The target is a NUDIX domain-containing protein from the bacterial candidate phyla, and the sequence shown may be just one domain of it. Its binding site combines exposed loops with neighbouring strands. The binder is a helical miniprotein of 91 residues.

Target sequence: MGKLPGIFNVAVEAVIVKNGKVLITQRSFERSHAPGEWEIITGRVDQGETFEEALKREVKEEVNLVVEPLQPFNTFHFFRGPEKAEHLGVSFLCEYVSGEIALNDKEQIAYKWTTPKAALSLIKDISIINSIHKLEEII

Starting binder sequence: MSKKKLTNKEYAALHEKFVDAKGDDKKVKAFIAELDAIIEANGGKMDLVFMRFLGALWKELAGYKSQQDALKELALKYNPNFFDIMAKDNQ

Structure prediction before any mutation:
């Protein structure tokens, strides 16, 4: 008899690339977690979604872009929220396809298309820094 | 008098001004005076979003003790429970 099975939420990180630059966004100060910090679009996978469906939905919701998910390239793990819900996440390289950025202003207050190196000067989150380092290995 | 709430654009602009000032004692002092005036114009009150903004700036000043202390003084001037509120808010 092994240990009881655990329950994980699933997250995706959409690393969007356009002309060699990655999209980063700045969290709204209306958010309790990491207000004002620069990040890469991340969201939970809903029941019934594939990874690709979740990526496309989150990107459309947060920044109003159409992207094509190309490949997974990183995994991460974290706890979030008052219940400290356990999450496993996957980072995907996503290609910009079309659209003009329109921020979800409840979630994000600014954005930048920037080089991976310039992104590293703005981002504080260790998991995102690791994703950017791994991104540099494949683009 | 209607409640005055900063817009996302105003928060982004203030944060950019802070980033430009960080590390320079005179610029940070002037910036803190600007924040002080914003709070006074709102009747000496900070809403939760503004407190999150100050908390983020305070953390960003960790390498600049005197500047961090000056921001701490501003926050405590208007809310003595500032750090307790921010600790509970940070989940």
């Amino acid at each position: 008899m092994g240990k009881l099975p655990g329950i994980f939420n699933v997250a995706v990180e959409a690393v969007i690339v356009k002309n060699g630059k990655v999209l980063i966004t700045q969290r709204s100060f209306e958010r309790s977690h990491a207000p004002g910090e620069w990040e890469i679009i991340t969201g939970r996978v809903d029941q019934g979604e594939t990874f690709e469906e979740a990526l496309k939905r989150e990107v459309k919701e947060e920044v109003n872009l159409v992207v094509e998910p190309l490949q997974p390239f990183n995994t991460f793990h974290f706890f979030r929220g008052p219940e400290k819900a356990e999450h496993l996440g996957v980072s995907f390289l996503c290609e910009y396809v079309s659209g003009e950025i329109a921020l979800n202003d409840k979630e994000q207050i600014a954005y930048k298309w920037t080089t991976p190196k310039a992104a590293l000067s703005l981002i504080k989150d260790i998991s995102i820094i690791n994703s950017i380092h791994k991104l540099e290995e494949i683009i | 008098m209607s409640k005055k709430k900063l817009t996302n654009k105003e928060y982004a602009a203030l944060h950019e001004k802070f980033v430009d000032a960080k590390g320079d004692d005179k610029k940070v002092k002037a910036f803190i005076a600007e924040l002080d005036a914003i709070i006074e114009a709102n009747g000496g009150k900070m809403d939760l979003v503004f407190m999150r903004f100050l908390g983020a700036l305070w953390k960003e000043l960790a390498g600049y003790k005197s500047q961090q202390d000056a921001l701490k003084e501003l926050a405590l001037k208007y809310n003595p429970n500032f750090f307790d509120i921010m600790a509970k808010d940070n989940q």

None of these binders has been made or assayed, so every structure and every effect on binding is a prediction.

The starting binder meets the target with two helices. On helix 1, Asn8 hydrogen-bonds to the backbone of target Asp105, Asn8 and Ala12 rest against target Ile109, and His15 hydrogen-bonds to target Gln26. Binder Tyr11 joins Val49 and Phe53 of helix 3 around target Phe29. Also on helix 3, Arg52 hydrogen-bonds to the backbone of target Glu30 and lies along target Arg31, Ser32 and Pro35. Each mutant is compared with the parent sequence, the best design up to that point, which changes only when a mutant outperforms it.

If you make Y11K + Q91F in this binder, predicted binding falls sharply. The mutant has no reliable bound arrangement, so its contacts cannot be read. Binder Gln91, at the end of the chain, has no lasting contact to lose. The likelier cause is the exchange of an aromatic ring for a charged lysine beside target Phe29.

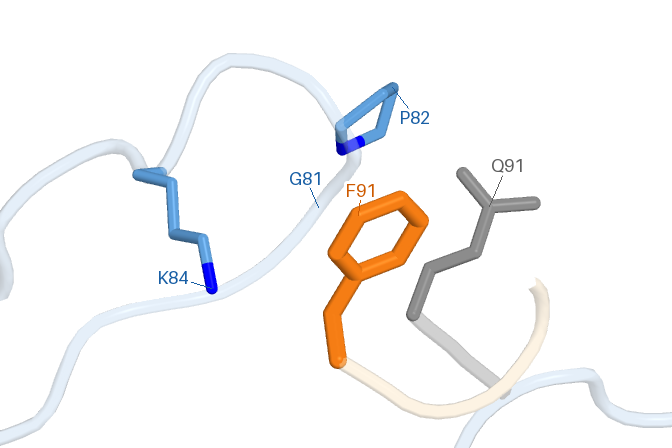
Q91F near target Gly81, Pro82 and Lys84, with the old side chain in gray, the new one in orange and target residues in blue. These views use one predicted model apiece and draw its polar contacts as dashes; a bond that most other predictions lack is treated as absent in the text.

The next mutant is N8S + A12D + D89Y: modelled binding is much worse, and the complex is again uncertain. Serine may be too short to reproduce the hydrogen bond of binder Asn8, while Asp12 would set a charge against the hydrophobic target Ile109. Binder Asp89, on helix 5, only grazes target Ser32 in the parent.

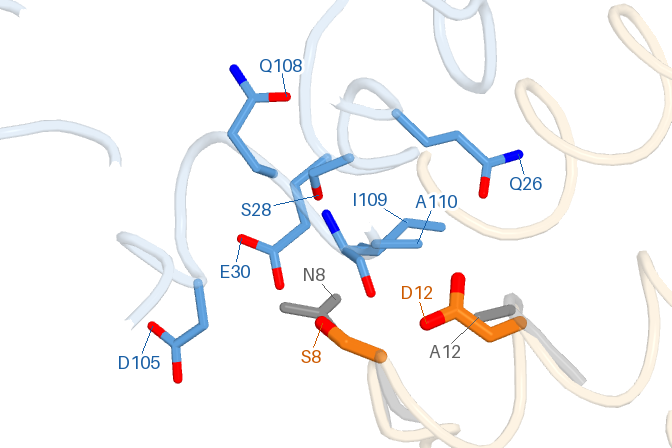
N8S + A12D laid onto the parent's pose, near target Gln26, Asp105 and Ile109.

Judged against the parent sequence, A12G + V49I + F53M confers greatly diminished predicted binding. Binder Ile49 and Met53 still reach target Phe29, but Gly12 nearly loses touch with target Ile109. Glycine removes a packing methyl group and tends to destabilize helices, and methionine lacks a flat aromatic face. Either change could contribute.

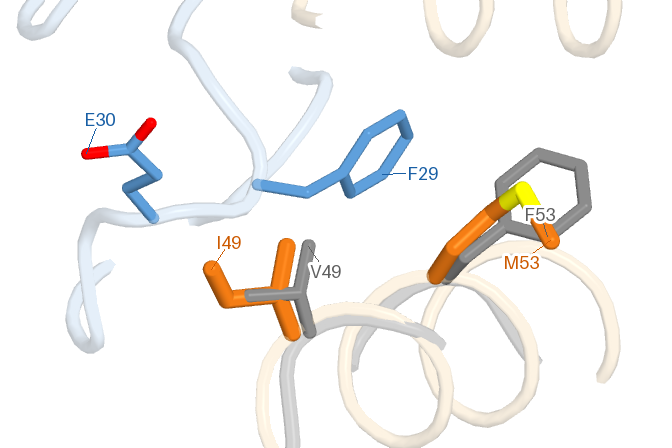
V49I + F53M beside target Phe29 and Glu30.

With N8R + F53K, computed binding drops steeply, and no dependable complex emerges. Both edits install long, positively charged side chains. One replaces the compact amide that bonds to the backbone of target Asp105, and the other replaces a ring against target Phe29, where a charge is probably costly to bury.

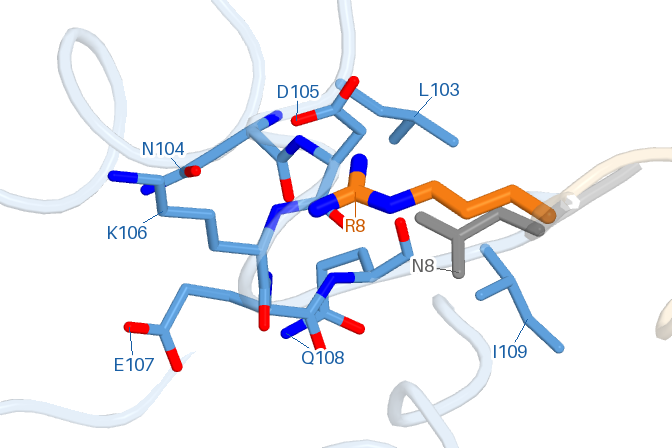
N8R laid onto the parent's pose, near target Asp105, Glu107 and Ile109.

For N8L + Y11L, the prediction is that binding worsens greatly. The binder's placement is unresolved. Leucine is close to asparagine in size but cannot form a side-chain hydrogen bond to target Asp105, and at position 11 it offers target Phe29 a branched surface instead of a ring. Hydrophobicity alone appears insufficient for this pair of positions.

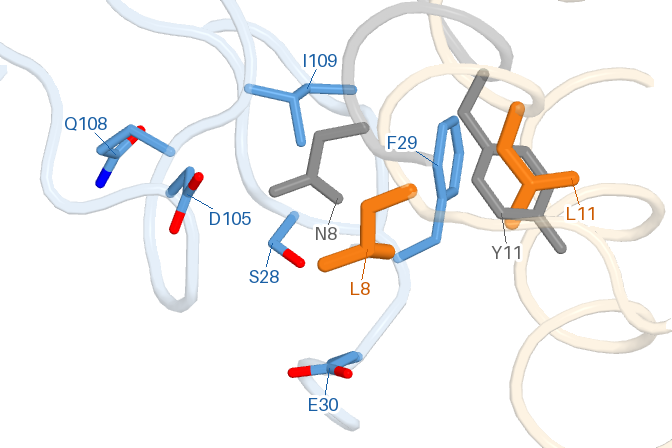
N8L + Y11L near target Phe29, Asp105 and Ile109.

Relative to the parent sequence, N8P + F53Y + D89L gives far weaker modelled binding, without a trustworthy pose. Proline lacks the amide that binder Asn8 presents to target Asp105 and constrains the backbone of helix 1. Tyr53 keeps a ring for target Phe29, but its added hydroxyl cannot be assessed in this company.

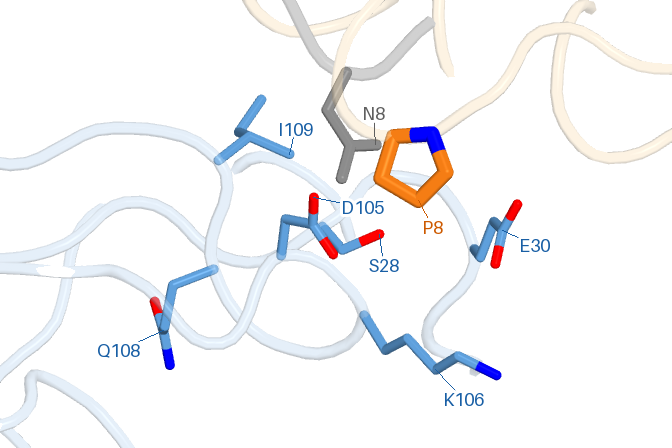
N8P near target Asp105, Gln108 and Ile109.

If you make H15Y + F18L + D25P, predicted binding rises sharply. Binder His15 hydrogen-bonds to target Gln26, whereas Tyr15 lies against target Phe29 and Gly36. The larger ring plausibly fills this space better. Binder positions 18 and 25 make no sustained target contact before or after, although they could act through the fold; proline, for example, often suits the start of a helix. All three edits enter the parent sequence.

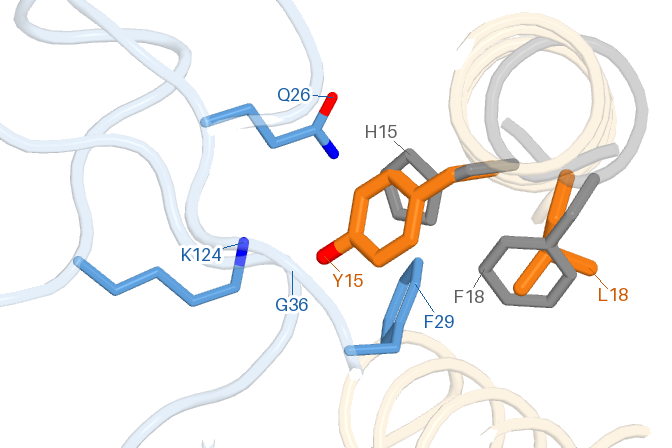
H15Y + F18L with target Gln26, Phe29, Gly36 and Lys124.

In the case of N8Q + Y15N + R52K, computed binding is much poorer, and no convincing complex forms. Glutamine lengthens the amide facing target Asp105, and Asn15 gives up the ring against target Phe29. Lysine keeps the charge of binder Arg52 but not its flat guanidinium group, which may matter for bonding to the backbone of target Glu30.

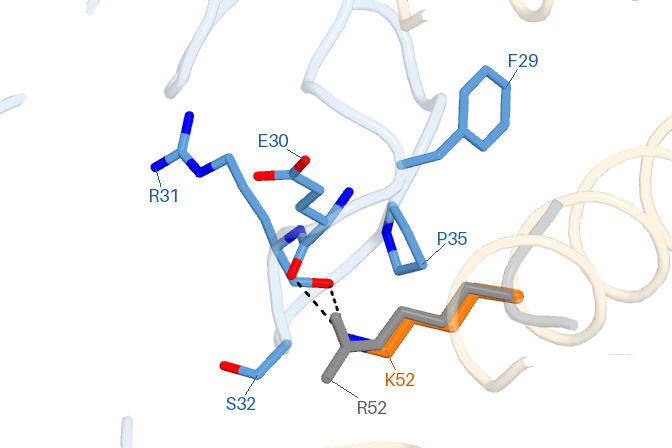
R52K beside target Glu30, Arg31, Ser32 and Pro35.

Judged against the parent sequence, E16M + E60R confers improved predicted binding. Binder Glu16, on helix 1, trades a salt bridge with target Lys112 for methionine packing against target Trp38 and Leu122. On helix 3, Glu60 gives up a salt bridge with target Lys124. The new Arg60 hydrogen-bonds to the backbone of target Ser121 and Leu122 and lies against Leu122 and Lys124, despite the latter's like charge. Binder Tyr15 leaves target Phe29 and now rests on target Gln26. Exposed salt bridges compete with water and often contribute little, which may explain why the exchange pays. Both edits are carried forward.

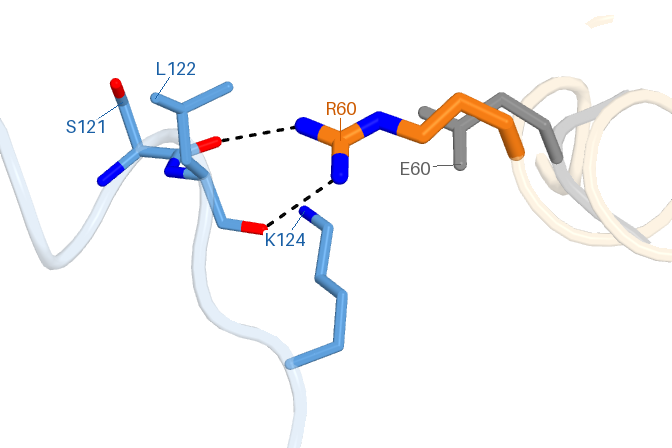
E60R beside target Ser121, Leu122 and Lys124.

Make N8L + D24N + I85Q, and modelled binding falls a long way. Binder Leu8 touches target Asp105 and Ile109, but the backbone hydrogen bond is gone. Positions 24 and 85 stay clear of the target, so that bond is the leading suspect. Binder Lys22 also approaches the like charge of target Lys124, and effects on the fold cannot be excluded.

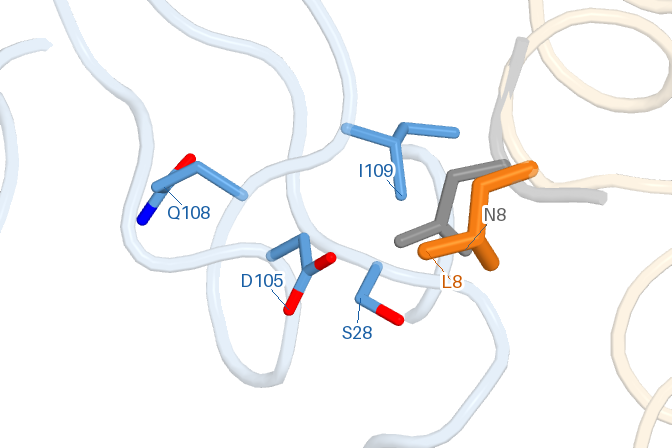
N8L near target Asp105, Gln108 and Ile109.

The mutant M16Q + R52T + R60W is predicted to bind much less well. Binder Gln16 hydrogen-bonds to target Lys112 instead of covering Trp38 and Leu122. Thr52 reaches only target Pro35, and Trp60 still lies on target Leu122 and Lys124. Both arginines' hydrogen bonds to the target backbone disappear, and the remaining packing apparently cannot compensate.

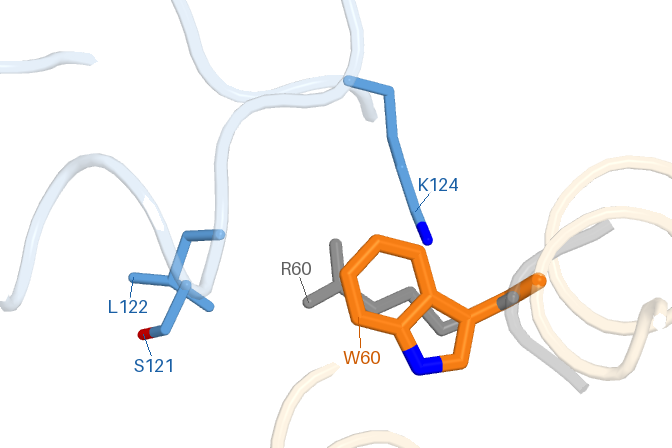
R60W beside target Ser121, Leu122 and Lys124.

Compared with the parent sequence, Y11R + Y15H greatly reduces computed binding. Binder Arg11 still touches target Phe29, as does His15, which recovers its hydrogen bond to target Gln26. Elsewhere, binder Asn8 loses its bond to target Asp105, and Arg60 loses its bond to target Ser121 while gaining a salt bridge with target Glu37. The tyrosines may therefore help seat the binder so that more distant bonds can form.

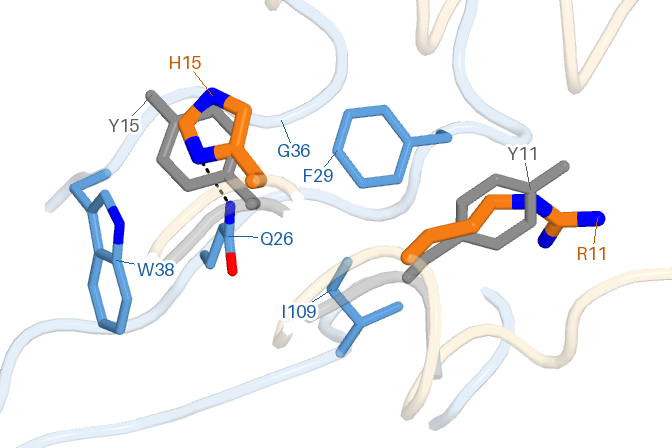
Y11R + Y15H with target Gln26, Phe29, Trp38 and Ile109.

If you make F53L + R60E + D89E, expected binding goes down sharply. Binder Glu60 restores the salt bridge with target Lys124 but forfeits the backbone bonds to Ser121 and Leu122. Leu53 still meets target Phe29, though without a ring, and Glu89 merely brushes target Ser32. Charge pairing seems unable to offset these losses.

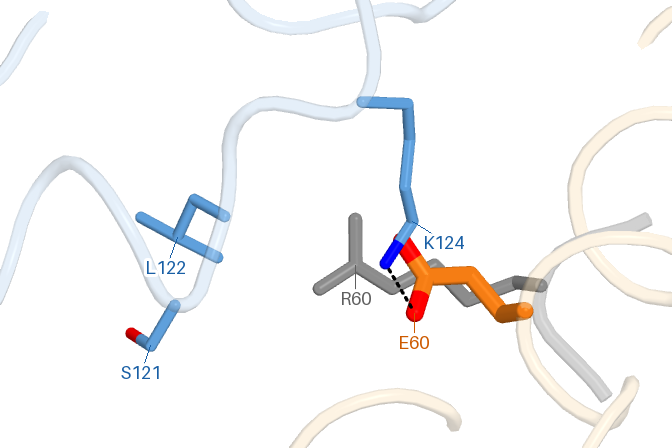
R60E beside target Ser121, Leu122 and Lys124.

For N8L + A12T, modelled binding worsens greatly. Binder Leu8 retains contact with target Ile109 but has no bond to Asp105. Thr12 exchanges packing on Ile109 for a hydrogen bond to target Gln26, while binder Tyr15 moves from Gln26 to target Phe29. The new hydrogen bond is apparently a poor replacement for the original fit.

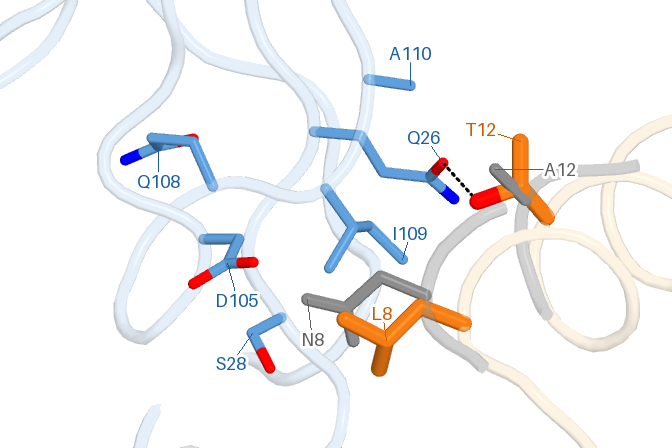
N8L + A12T near target Gln26, Asp105 and Ile109.

Judged against the parent sequence, G55R + R60E + K88D confers diminished predicted binding. Binder Glu60 again pairs with target Lys124 at the expense of the backbone bonds. Arg55 only skims target Pro35, Asp88 has no persistent contact, and binder Arg52 loses touch with target Arg31. The decline is milder than with F53L + R60E + D89E, which hints that keeping binder Phe53 helps, although the other edits differ too.

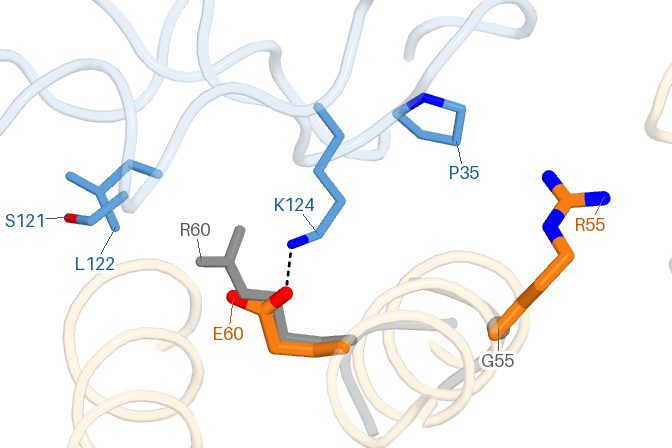
G55R + R60E with target Pro35, Ser121, Leu122 and Lys124.

With N8L + Y11L + R60E, computed binding drops steeply, and the binder finds no well-defined position. The edits remove the side chains that bond to the target backbone at Asp105, Ser121 and Leu122, along with a ring against target Phe29. The leucine pair fares similarly in the starting binder, so R60E need not be the cause.

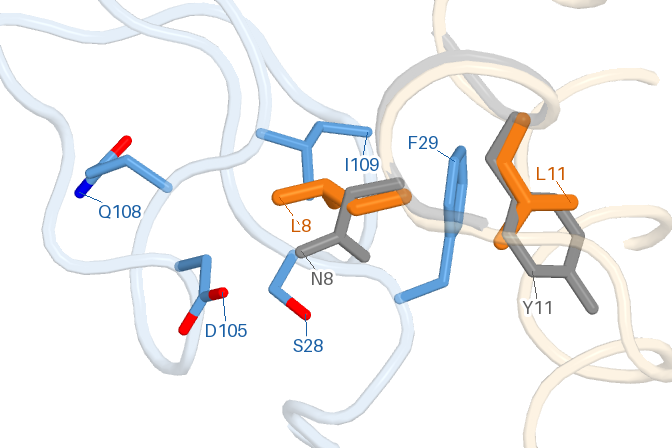
N8L + Y11L laid onto the parent's pose, near target Phe29, Asp105 and Ile109.

The prediction for N8Q + R52Q + D89V is much weaker binding, in a shifted pose. Binder Gln8 moves to target Ala34 and Pro35, Gln52 hydrogen-bonds to target Gln26, and both Gln52 and Val89 meet target Trp38. Binder Ala12 leaves target Ile109. These new contacts accompany the loss of the backbone bonds to target Asp105 and Glu30, suggesting that Asn8 and Arg52 help fix the binder's orientation.

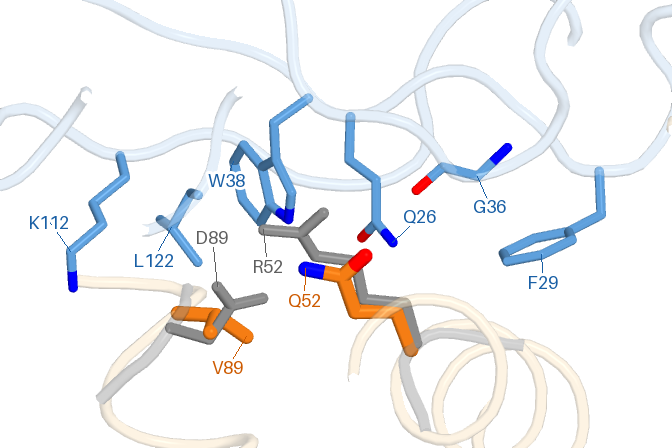
R52Q + D89V near target Gln26, Phe29 and Trp38, with the parent binder laid onto the new pose.

Relative to the parent sequence, N8I + A12M + V19K confers far poorer modelled binding, with no credible complex. Isoleucine cannot supply the side-chain bond to target Asp105, and methionine may crowd the space that binder Ala12 occupies beside target Ile109. Lys19 adds a charge where valine lightly touches target Leu122. Their separate effects are unknown.

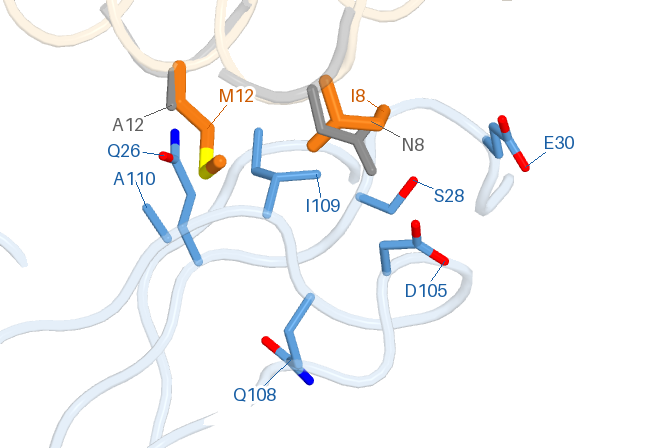
N8I + A12M laid onto the parent's pose, near target Gln26, Asp105 and Ile109.

The best design overall carries H15Y + E16M + F18L + D25P + E60R. It is predicted to bind far better than the starting binder, and its interface is modelled with confidence.

Final binder sequence: MSKKKLTNKEYAALYMKLVDAKGDPKKVKAFIAELDAIIEANGGKMDLVFMRFLGALWKRLAGYKSQQDALKELALKYNPNFFDIMAKDNQ

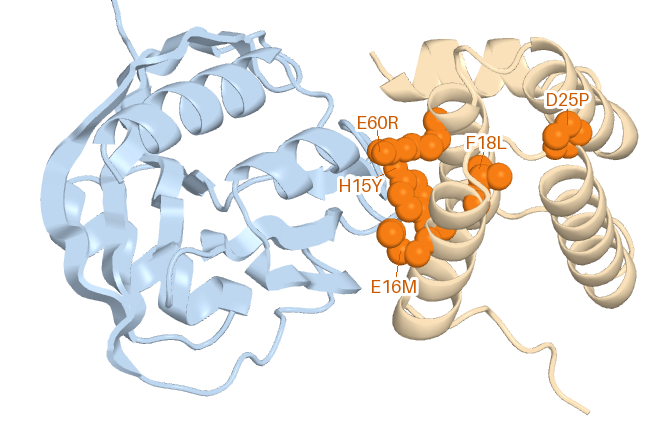
The final complex, with the target in pale blue, the binder in pale orange and the side chains that differ from the start as orange spheres.

The predictions favor a binder that combines hydrogen bonds to the target's backbone with closely fitted nonpolar surfaces. The bonds come from the short amide of Asn8 at target Asp105, from Arg52 at target Glu30, and from Arg60 at target Ser121 and Leu122. Target Phe29 is best served by aromatic rings at binder positions 11 and 53, with valine at 49. Target Ile109 suits a small alanine at 12, while tyrosine at 15 covers target Gln26 and a flexible, hydrophobic methionine at 16 reaches target Trp38 and Leu122.

Because every mutant combines edits, these preferences are inferences about individual positions. The predictions argue against replacing Asn8 or either arginine, putting charges or aliphatic side chains in place of the rings around target Phe29, and making position 12 larger, polar or glycine. They also discourage choosing glutamate at 16 and 60 simply to match the target's lysines, where packing and backbone hydrogen bonds appear to be worth more.